Q: The target is a DUF4926 domain-containing protein from Alteromonadales.

Target sequence: MKQYSVVKVISLNKKFIYSENSFGSRVPQVGDIGTIVEVYDGAFDIECSDENGVTIWLEVFEPSDGGLELLYI

Starting antibody Fv: VH: QVQLVQSGAEVKKPGSSVKVSCKASGGFFKYDDISWVRQAPGQGLEWMGRIKPLYGLTNYAQKFQGRVTITADKSTSTAYMELSSLRSEDTAVYYCARPAGPLPPQRGVFAYWGQGTLVTVSS VL: DIQMTQSPSSVSASVGDRVTITCRASQGIGNMLAWYQQTPGKAPKLLIYAASSLESGVPSRFSGSGSGTDFTLTISSLQPEDFATYYCQQNFKTPYTFGPGTKVDIK

Structure prediction before any mutation:
């Protein structure tokens, strides 16, 4: 998995928090499809958008936070 | 208004280290991303690395890997850049900067800059 | 790493002139290209992001175009405050890299 890979959320082990300062409209859910916008050592910054390109969420996924399935590179 | 305020100028000897601070007035936020960019006298701009301060996650340019350490203190809303094993060619103005936005195409585009910190390395 | 080049390295121009600066990336970067203005002793100022999007508060005489590898900054009518050095920068992938700069001097 690298920057700009498309991934599917297949499990969640972290309770993500949505607040008025959060980007987007809700927390991640299993089945969401996102794009890796940045890669860190051991973590991904992932954006999930709707069909119109409007961001649903932007979250950092560390290895323990959930499972990701690679869909496209 | 978001301001990035840096520590003052420093004069250093070769082989020493320097640690430059960058205070984010108004604090750090979840999507924050603080980069360090330097500019040698009469030269262009060179990106050194970045930190997401609330996560402690970093990226470094390979040129500086092993010599640069970027950290953040959440309680003081201050990022730090430490450069070790200084040489005369490390003489530069060091800037901290924030991106225009957290997502492409604004991620990695620097809209907010500190005032710069001159580090002079001389014997 | 993605190398950025600029042309020309410098230009002498008069107030009211159209100035065109080009930037080339060593590989395709989509529209992930920014332009900065820098006056001596000051931090860079963002002018344009996403190749053609004007940053808030930047005068409309500045415009950008291009995609892929070839990009252009245009100043339609040069003003006294526009004498500065201009840098392009790719933000497609780390390390983020800048062009060598184009100095715009008064003739």
């Amino acid at each position: 998995m690298k920057q700009y890979s498309v991934v599917k959320v297949i499990s969640l082990n972290k309770k993500f928090i949505y607040s008025e300062n959060s980007f987007g409209s809700r927390v991640p859910q299993v089945g969401d499809i996102g794009t890796i916008v940045e890669v860190y050592d051991g973590a991904f910054d992932i954006e999930c958008s709707d069909e119109n390109g409007v961001t649903i969420w932007l979250e950092v996924f560390e290895p323990s936070d959930g499972g990701l399935e690679l869909l496209y590179i | 208004q978001v301001q990035l305020v840096q520590s003052g100028a420093e004069v250093k000897k070769p082989g020493s280290s320097v640690k430059v601070s960058c205070k984010a007035s108004g604090g750090f936020f979840k999507y924050d991303d603080i980069s360090w960019v330097r500019q040698a006298p009469g030269q262009g701009l060179e990106w050194m690395g970045r930190i997401k301060p609330l996560y402690g996650l970093t990226n470094y340019a390979q040129k500086f890997q092993g010599r640069v350490t970027i950290t953040a203190d959440k309680s003081t809303s201050t990022a730090y850049m430490e450069l070790s094993s200084l040489r005369s060619e490390d003489t530069a103005v060091y800037y901290c900067a924030r991106p225009a936005g957290p997502l492409p195409p604004q991620r990695g585009v620097f809209a907010y800059w500190g005032q710069g910190t001159l580090v002079t390395v001389s014997s | 790493d993605i190398q950025m080049t600029q042309s020309p390295s410098s230009v002498s121009a008069s107030v009211g002139d159209r100035v065109t600066i080009t930037c080339r990336a060593s590989q395709g970067i989509g529209n992930m290209l920014a332009w900065y203005q820098q006056t001596p002793g000051k931090a860079p100022k963002l002018l344009i992001y996403a190749a053609s999007s004007l940053e808030s508060g930047v005068p409309s005489r500045f415009s950008g175009s291009g995609s892929g590898t070839d990009f252009t900054l245009t100043i339609s009518s040069l003003q006294p405050e526009d004498f500065a050095t201009y840098y392009c920068q790719q933000n497609f992938k780390t390390p983020y890299t800048f062009g060598p700069g184009t100095k715009v001097d008064i003739k």

A: The structures and binding effects are computed rather than measured, and may be mistaken.

Q: Numbering each chain sequentially, what does the first round, heavy Ala111→Asn / light Tyr96→Lys, do?

A: Computed binding stays about level, so the starting design remains the reference. Light Lys96 forms a salt bridge with target Glu38, which the tyrosine only grazes, yet this brings no net gain. Heavy position 111 has no lasting target contact either way.

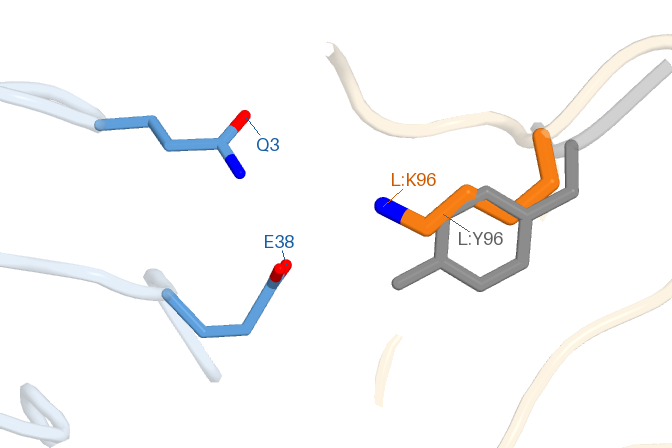
Light Tyr96→Lys, with the old side chain gray, the new one orange, and target Gln3 and Glu38 blue. In every panel, a dashed line is a polar contact in that particular model; the text goes by what most predictions agree on, which may be fewer bonds.

Q: What about heavy Leu103→Phe / heavy Pro104→Leu / light Asn91→Asp?

A: The modelled interface deteriorates sharply. In the reference, heavy Leu103 rests against target Phe23, Glu47 and Leu58, heavy Pro104 meets target Val37, and light Asn91 brushes target Tyr4. The variant cannot be placed reliably, so its contacts offer no explanation.

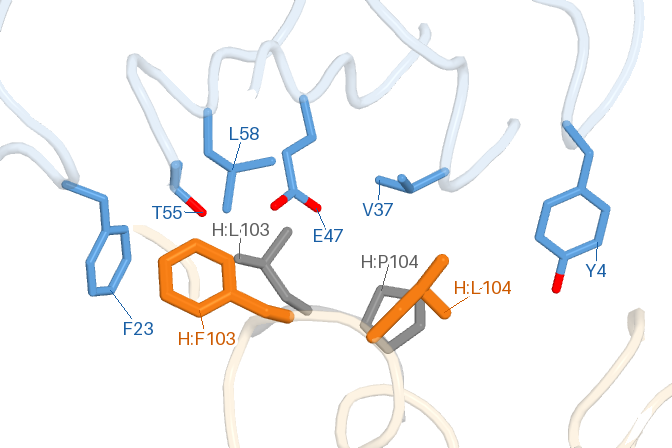
Heavy Leu103→Phe / Pro104→Leu with target Phe23, Val37, Glu47 and Leu58.

Q: And heavy Tyr31→Arg / Lys52→Tyr / Leu103→Lys?

A: The modelled interaction is essentially unchanged. The salt bridge to target Asp45 passes from heavy position 52 to Arg31, while heavy Lys103 keeps the leucine's packing and adds bonds to target Glu47 and Thr55. Losses may offset this: heavy position 31 leaves target Ser22 and Phe23, and heavy Lys30 releases target Glu59.

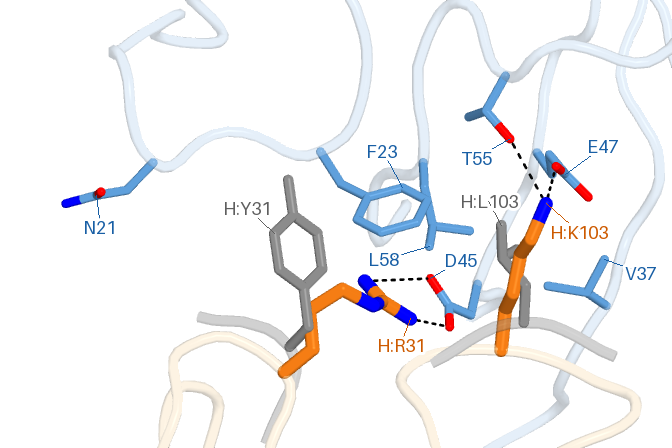
Heavy Leu103→Lys / Tyr31→Arg with target Phe23, Asp45, Glu47 and Thr55.

Q: How does heavy Leu57→Asn / light Asn91→Met / light Thr94→Ser fare?

A: Computed binding goes down. Heavy Asn57 still lies against target Tyr40 and Ala43 and adds a hydrogen bond to the target's Asp41 backbone. Both light positions remain marginal, so the contacts leave the decline unexplained.

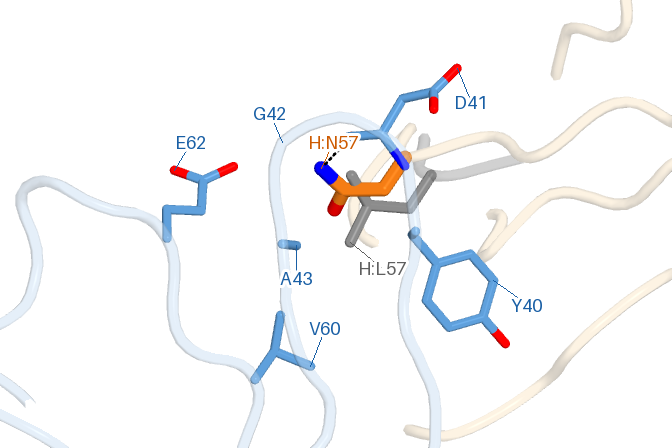
Heavy Leu57→Asn with target Tyr40, Asp41 and Ala43.

Q: What comes of heavy Tyr31→Trp / heavy Tyr55→Phe / light Phe92→Tyr?

A: The modelled interaction gets weaker. Heavy Trp31 reaches target Glu59 and Val60, but gives up target Ser22 and the hydrogen bond to the Phe23 backbone. The other swaps preserve their contacts, making that lost bond a possible contributor, though the third round absorbs its loss.

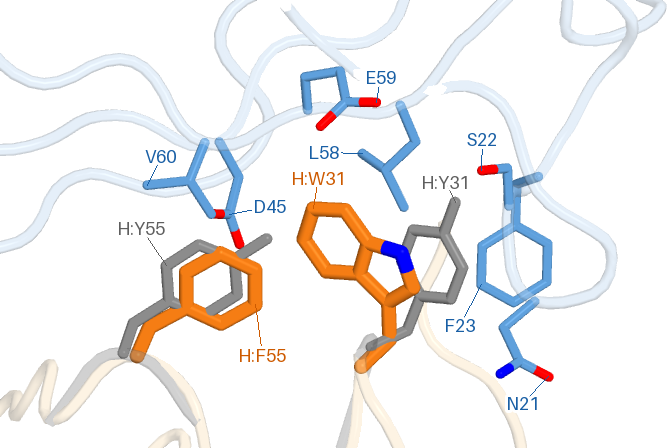
Heavy Tyr31→Trp / Tyr55→Phe with target Ser22, Phe23, Leu58 and Val60.

Q: And heavy Tyr55→Phe / heavy Pro102→Ile / light Thr94→Gln?

A: Computed binding goes down steeply. Heavy Phe55 still meets target Val60, heavy Ile102 still covers target Phe23 and Leu58, and light Gln94 gains a hydrogen bond to target Glu38. Nothing there explains the drop, although losing proline's rigidity or tyrosine's hydroxyl might.

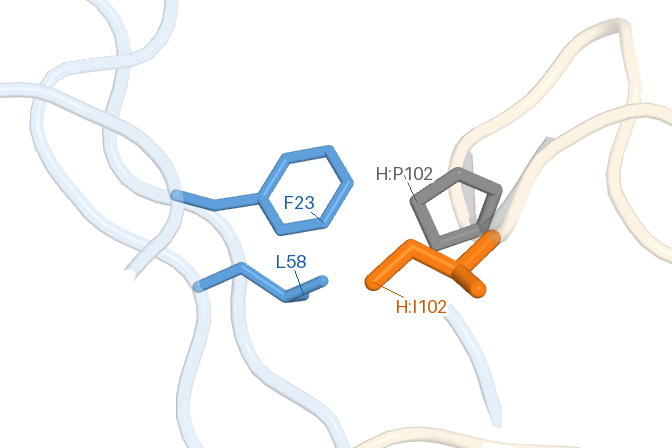
Heavy Pro102→Ile with target Phe23 and Leu58.

Q: What happens with heavy Arg50→Asn / heavy Leu57→Met / light Thr94→Phe?

A: The modelled interface deteriorates. The short heavy Asn50 hardly reaches target Glu38 and Tyr40, where the arginine packs, while heavy Met57 adds target Val60. Target Glu38 gains a salt bridge to heavy Arg107, but now has light Phe94 and the negative heavy Asp33 beside it, possibly poor company for a carboxylate.

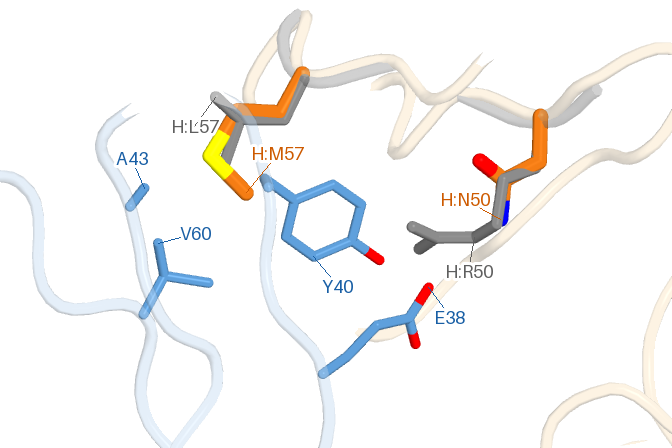
Heavy Leu57→Met / Arg50→Asn with target Glu38, Tyr40, Ala43 and Val60.

Q: What about heavy Lys30→His / Tyr55→Ile?

A: The modelled interaction gets much weaker. The swaps replace a lysine paired with target Glu59 and a ring resting on target Val60. Either could matter, but there is no dependable structure of the variant complex to tell.

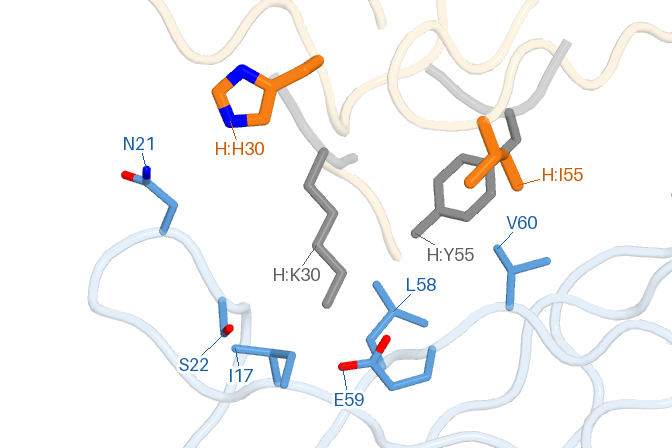
Heavy Lys30→His / Tyr55→Ile with target Glu59 and Val60.

Q: And heavy Leu57→Phe / heavy Asn59→Ile / light Tyr96→His?

A: Computed binding goes down. Heavy Phe57 extends to target Val60 and Glu62, while light His96 loses a faint contact with target Glu38. Heavy Ile59 lies against target Glu38 and Tyr40 but cannot make asparagine's hydrogen bond to the target's Val39 backbone, perhaps an unfavorable trade.

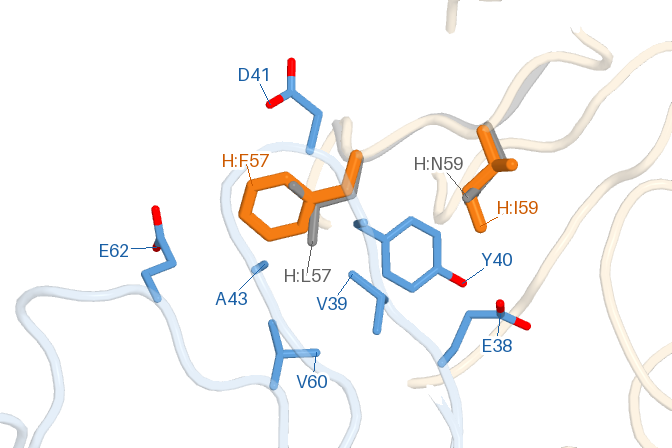
Heavy Leu57→Phe / Asn59→Ile with target Glu38, Val39, Tyr40 and Glu62.

Q: How does heavy Tyr31→Leu / heavy Lys52→Leu / light Lys93→Arg turn out?

A: The modelled interface deteriorates greatly. The leucines keep some packing but lose the hydrogen bond to target Phe23 and the salt bridge to target Asp45. Unlike in the third round, no new bridge compensates, which may explain the difference. Light Arg93 only skims the target.

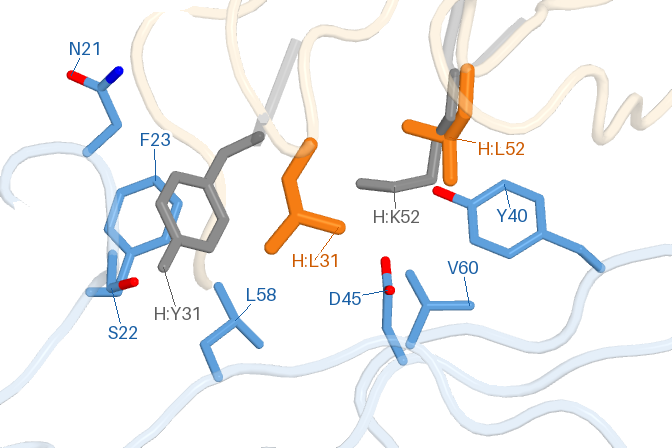
Heavy Tyr31→Leu / Lys52→Leu with target Phe23, Tyr40, Asp45 and Leu58.

Q: What does heavy Arg50→Leu / light Lys93→Leu do?

A: The modelled interaction gets stronger, and this becomes the reference. Heavy Leu50 leaves target Glu38 but, unlike the earlier asparagine, stays against target Tyr40. Light Leu93 settles onto target Gln3 and Tyr4, where lysine makes little contact. Nonpolar packing plausibly helps, though neither swap is tested alone.

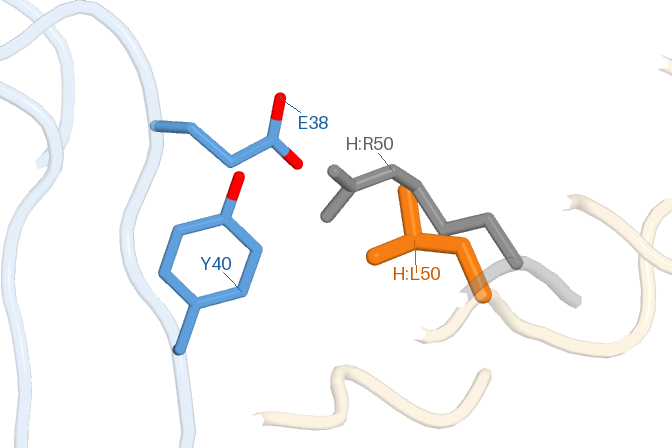
Heavy Arg50→Leu with target Glu38 and Tyr40.

Q: And heavy Phe29→Thr / Asn59→Arg / Pro99→Glu?

A: Computed binding goes up, and all three swaps carry forward. The contacts do not show why. Heavy Arg59 trades hydrogen bonds to target Glu38 and Val39 for packing against Val39, heavy Glu99 brings like charge near target Glu38, and heavy position 29 stays off the interface. Elsewhere, heavy Asp33 and Lys52 gain contacts with target Tyr40.

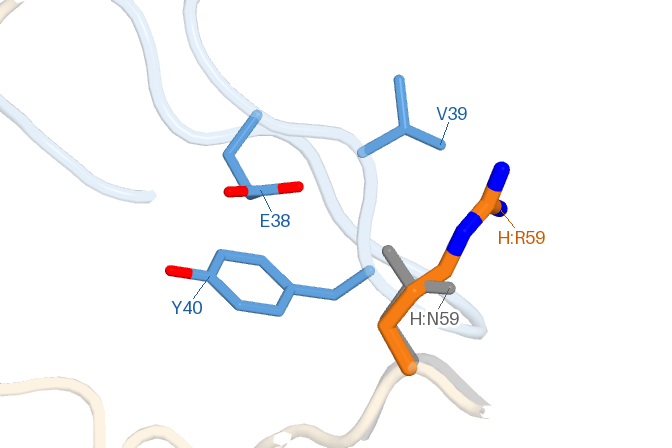
Heavy Asn59→Arg with target Glu38, Val39 and Tyr40.

Q: What about heavy Ala100→Ser / heavy Ala111→Asn / light Ser53→Asn?

A: Computed binding holds roughly steady, and the reference stands. None of these positions consistently touches the target, before or after.

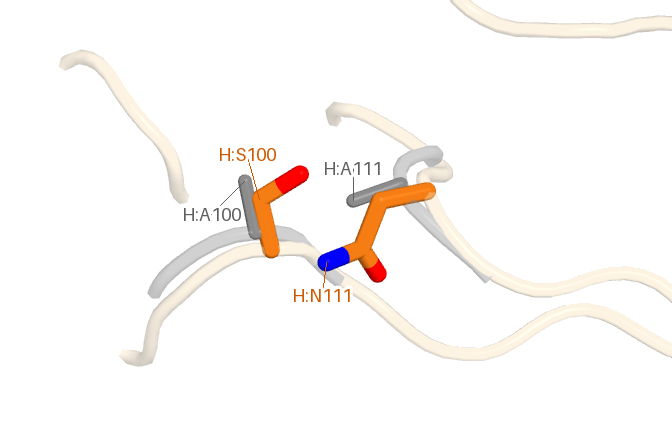
Heavy Ala100→Ser / Ala111→Asn, with no target residue near enough to draw.

Q: What comes of heavy Leu57→Lys / heavy Ala100→Ser / light Tyr96→Lys?

A: The modelled interface improves, giving a new reference. Heavy Lys57 keeps the packing against target Tyr40 and Ala43 and adds a salt bridge to target Glu62. Target Glu38 changes partners, from light Tyr96 and heavy Arg107 to light Thr94 and heavy Arg59, while heavy Ser100 makes no lasting contact. Heavy Lys57 is a likely contributor, since the other swaps appear in neutral rounds, but their context differs here.

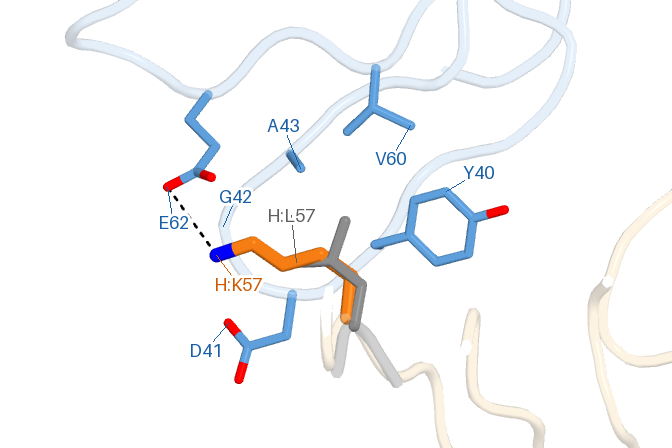
Heavy Leu57→Lys with target Tyr40, Ala43 and Glu62.

Q: And heavy Asp33→Val / Lys57→Trp?

A: The modelled interaction gets weaker. Heavy Val33 loses aspartate's hydrogen bond and most of its contact with target Tyr40. Heavy Trp57 spreads onto target Asp41 and Gly42, but offers target Glu62 a hydrogen bond instead of a salt bridge. The wider coverage apparently fails to repay these losses.

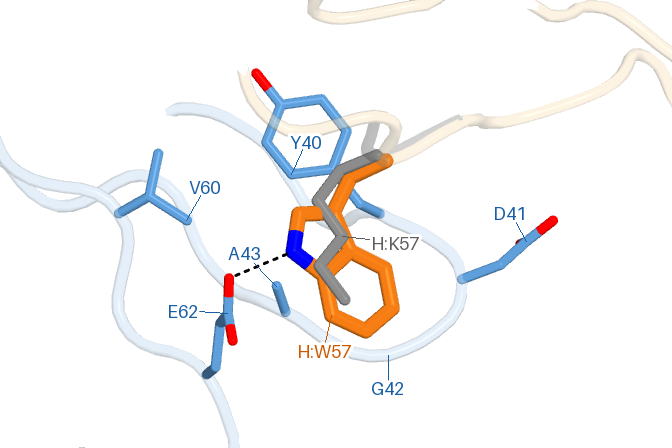
Heavy Lys57→Trp with target Tyr40, Asp41, Gly42 and Glu62.

Q: Which design is best overall?

A: The one from round fourteen, with computed binding far above the start. It carries heavy Phe29→Thr / Arg50→Leu / Leu57→Lys / Asn59→Arg / Pro99→Glu / Ala100→Ser and light Lys93→Leu / Tyr96→Lys.

Its sequence: VH: QVQLVQSGAEVKKPGSSVKVSCKASGGFTKYDDISWVRQAPGQGLEWMGLIKPLYGKTRYAQKFQGRVTITADKSTSTAYMELSSLRSEDTAVYYCARESGPLPPQRGVFAYWGQGTLVTVSS VL: DIQMTQSPSSVSASVGDRVTITCRASQGIGNMLAWYQQTPGKAPKLLIYAASSLESGVPSRFSGSGSGTDFTLTISSLQPEDFATYYCQQNFLTPKTFGPGTKVDIK

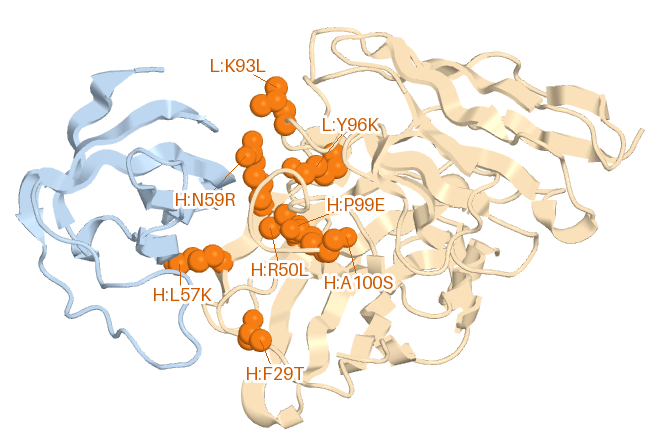
The final complex, target pale blue and binder pale orange, with side chains that differ from the start as orange spheres.

Q: What does this target want from a binder?

A: The predictions favor long, positive side chains at its acidic residues: heavy Lys30 at target Glu59, heavy Lys52 and Arg107 at target Asp45, heavy Lys57 at target Glu62, and heavy Arg59 at target Glu38. An extra salt bridge does not guarantee a gain, however.

They also favor nonpolar or aromatic packing: heavy Tyr31, Pro102 and Leu103 over target Phe23 and Leu58, heavy Tyr55 on target Val60, and light Phe92 and Leu93 on target Tyr4. Target Tyr40 takes both packing from heavy Leu50 and a hydrogen bond from heavy Asp33.

They disfavor variants that replace heavy Tyr55, Pro102 or Pro104, or that put aliphatic side chains in place of the polar ones at heavy positions 33, 52 and 59. Because every round combines swaps, these preferences at single positions remain inferences.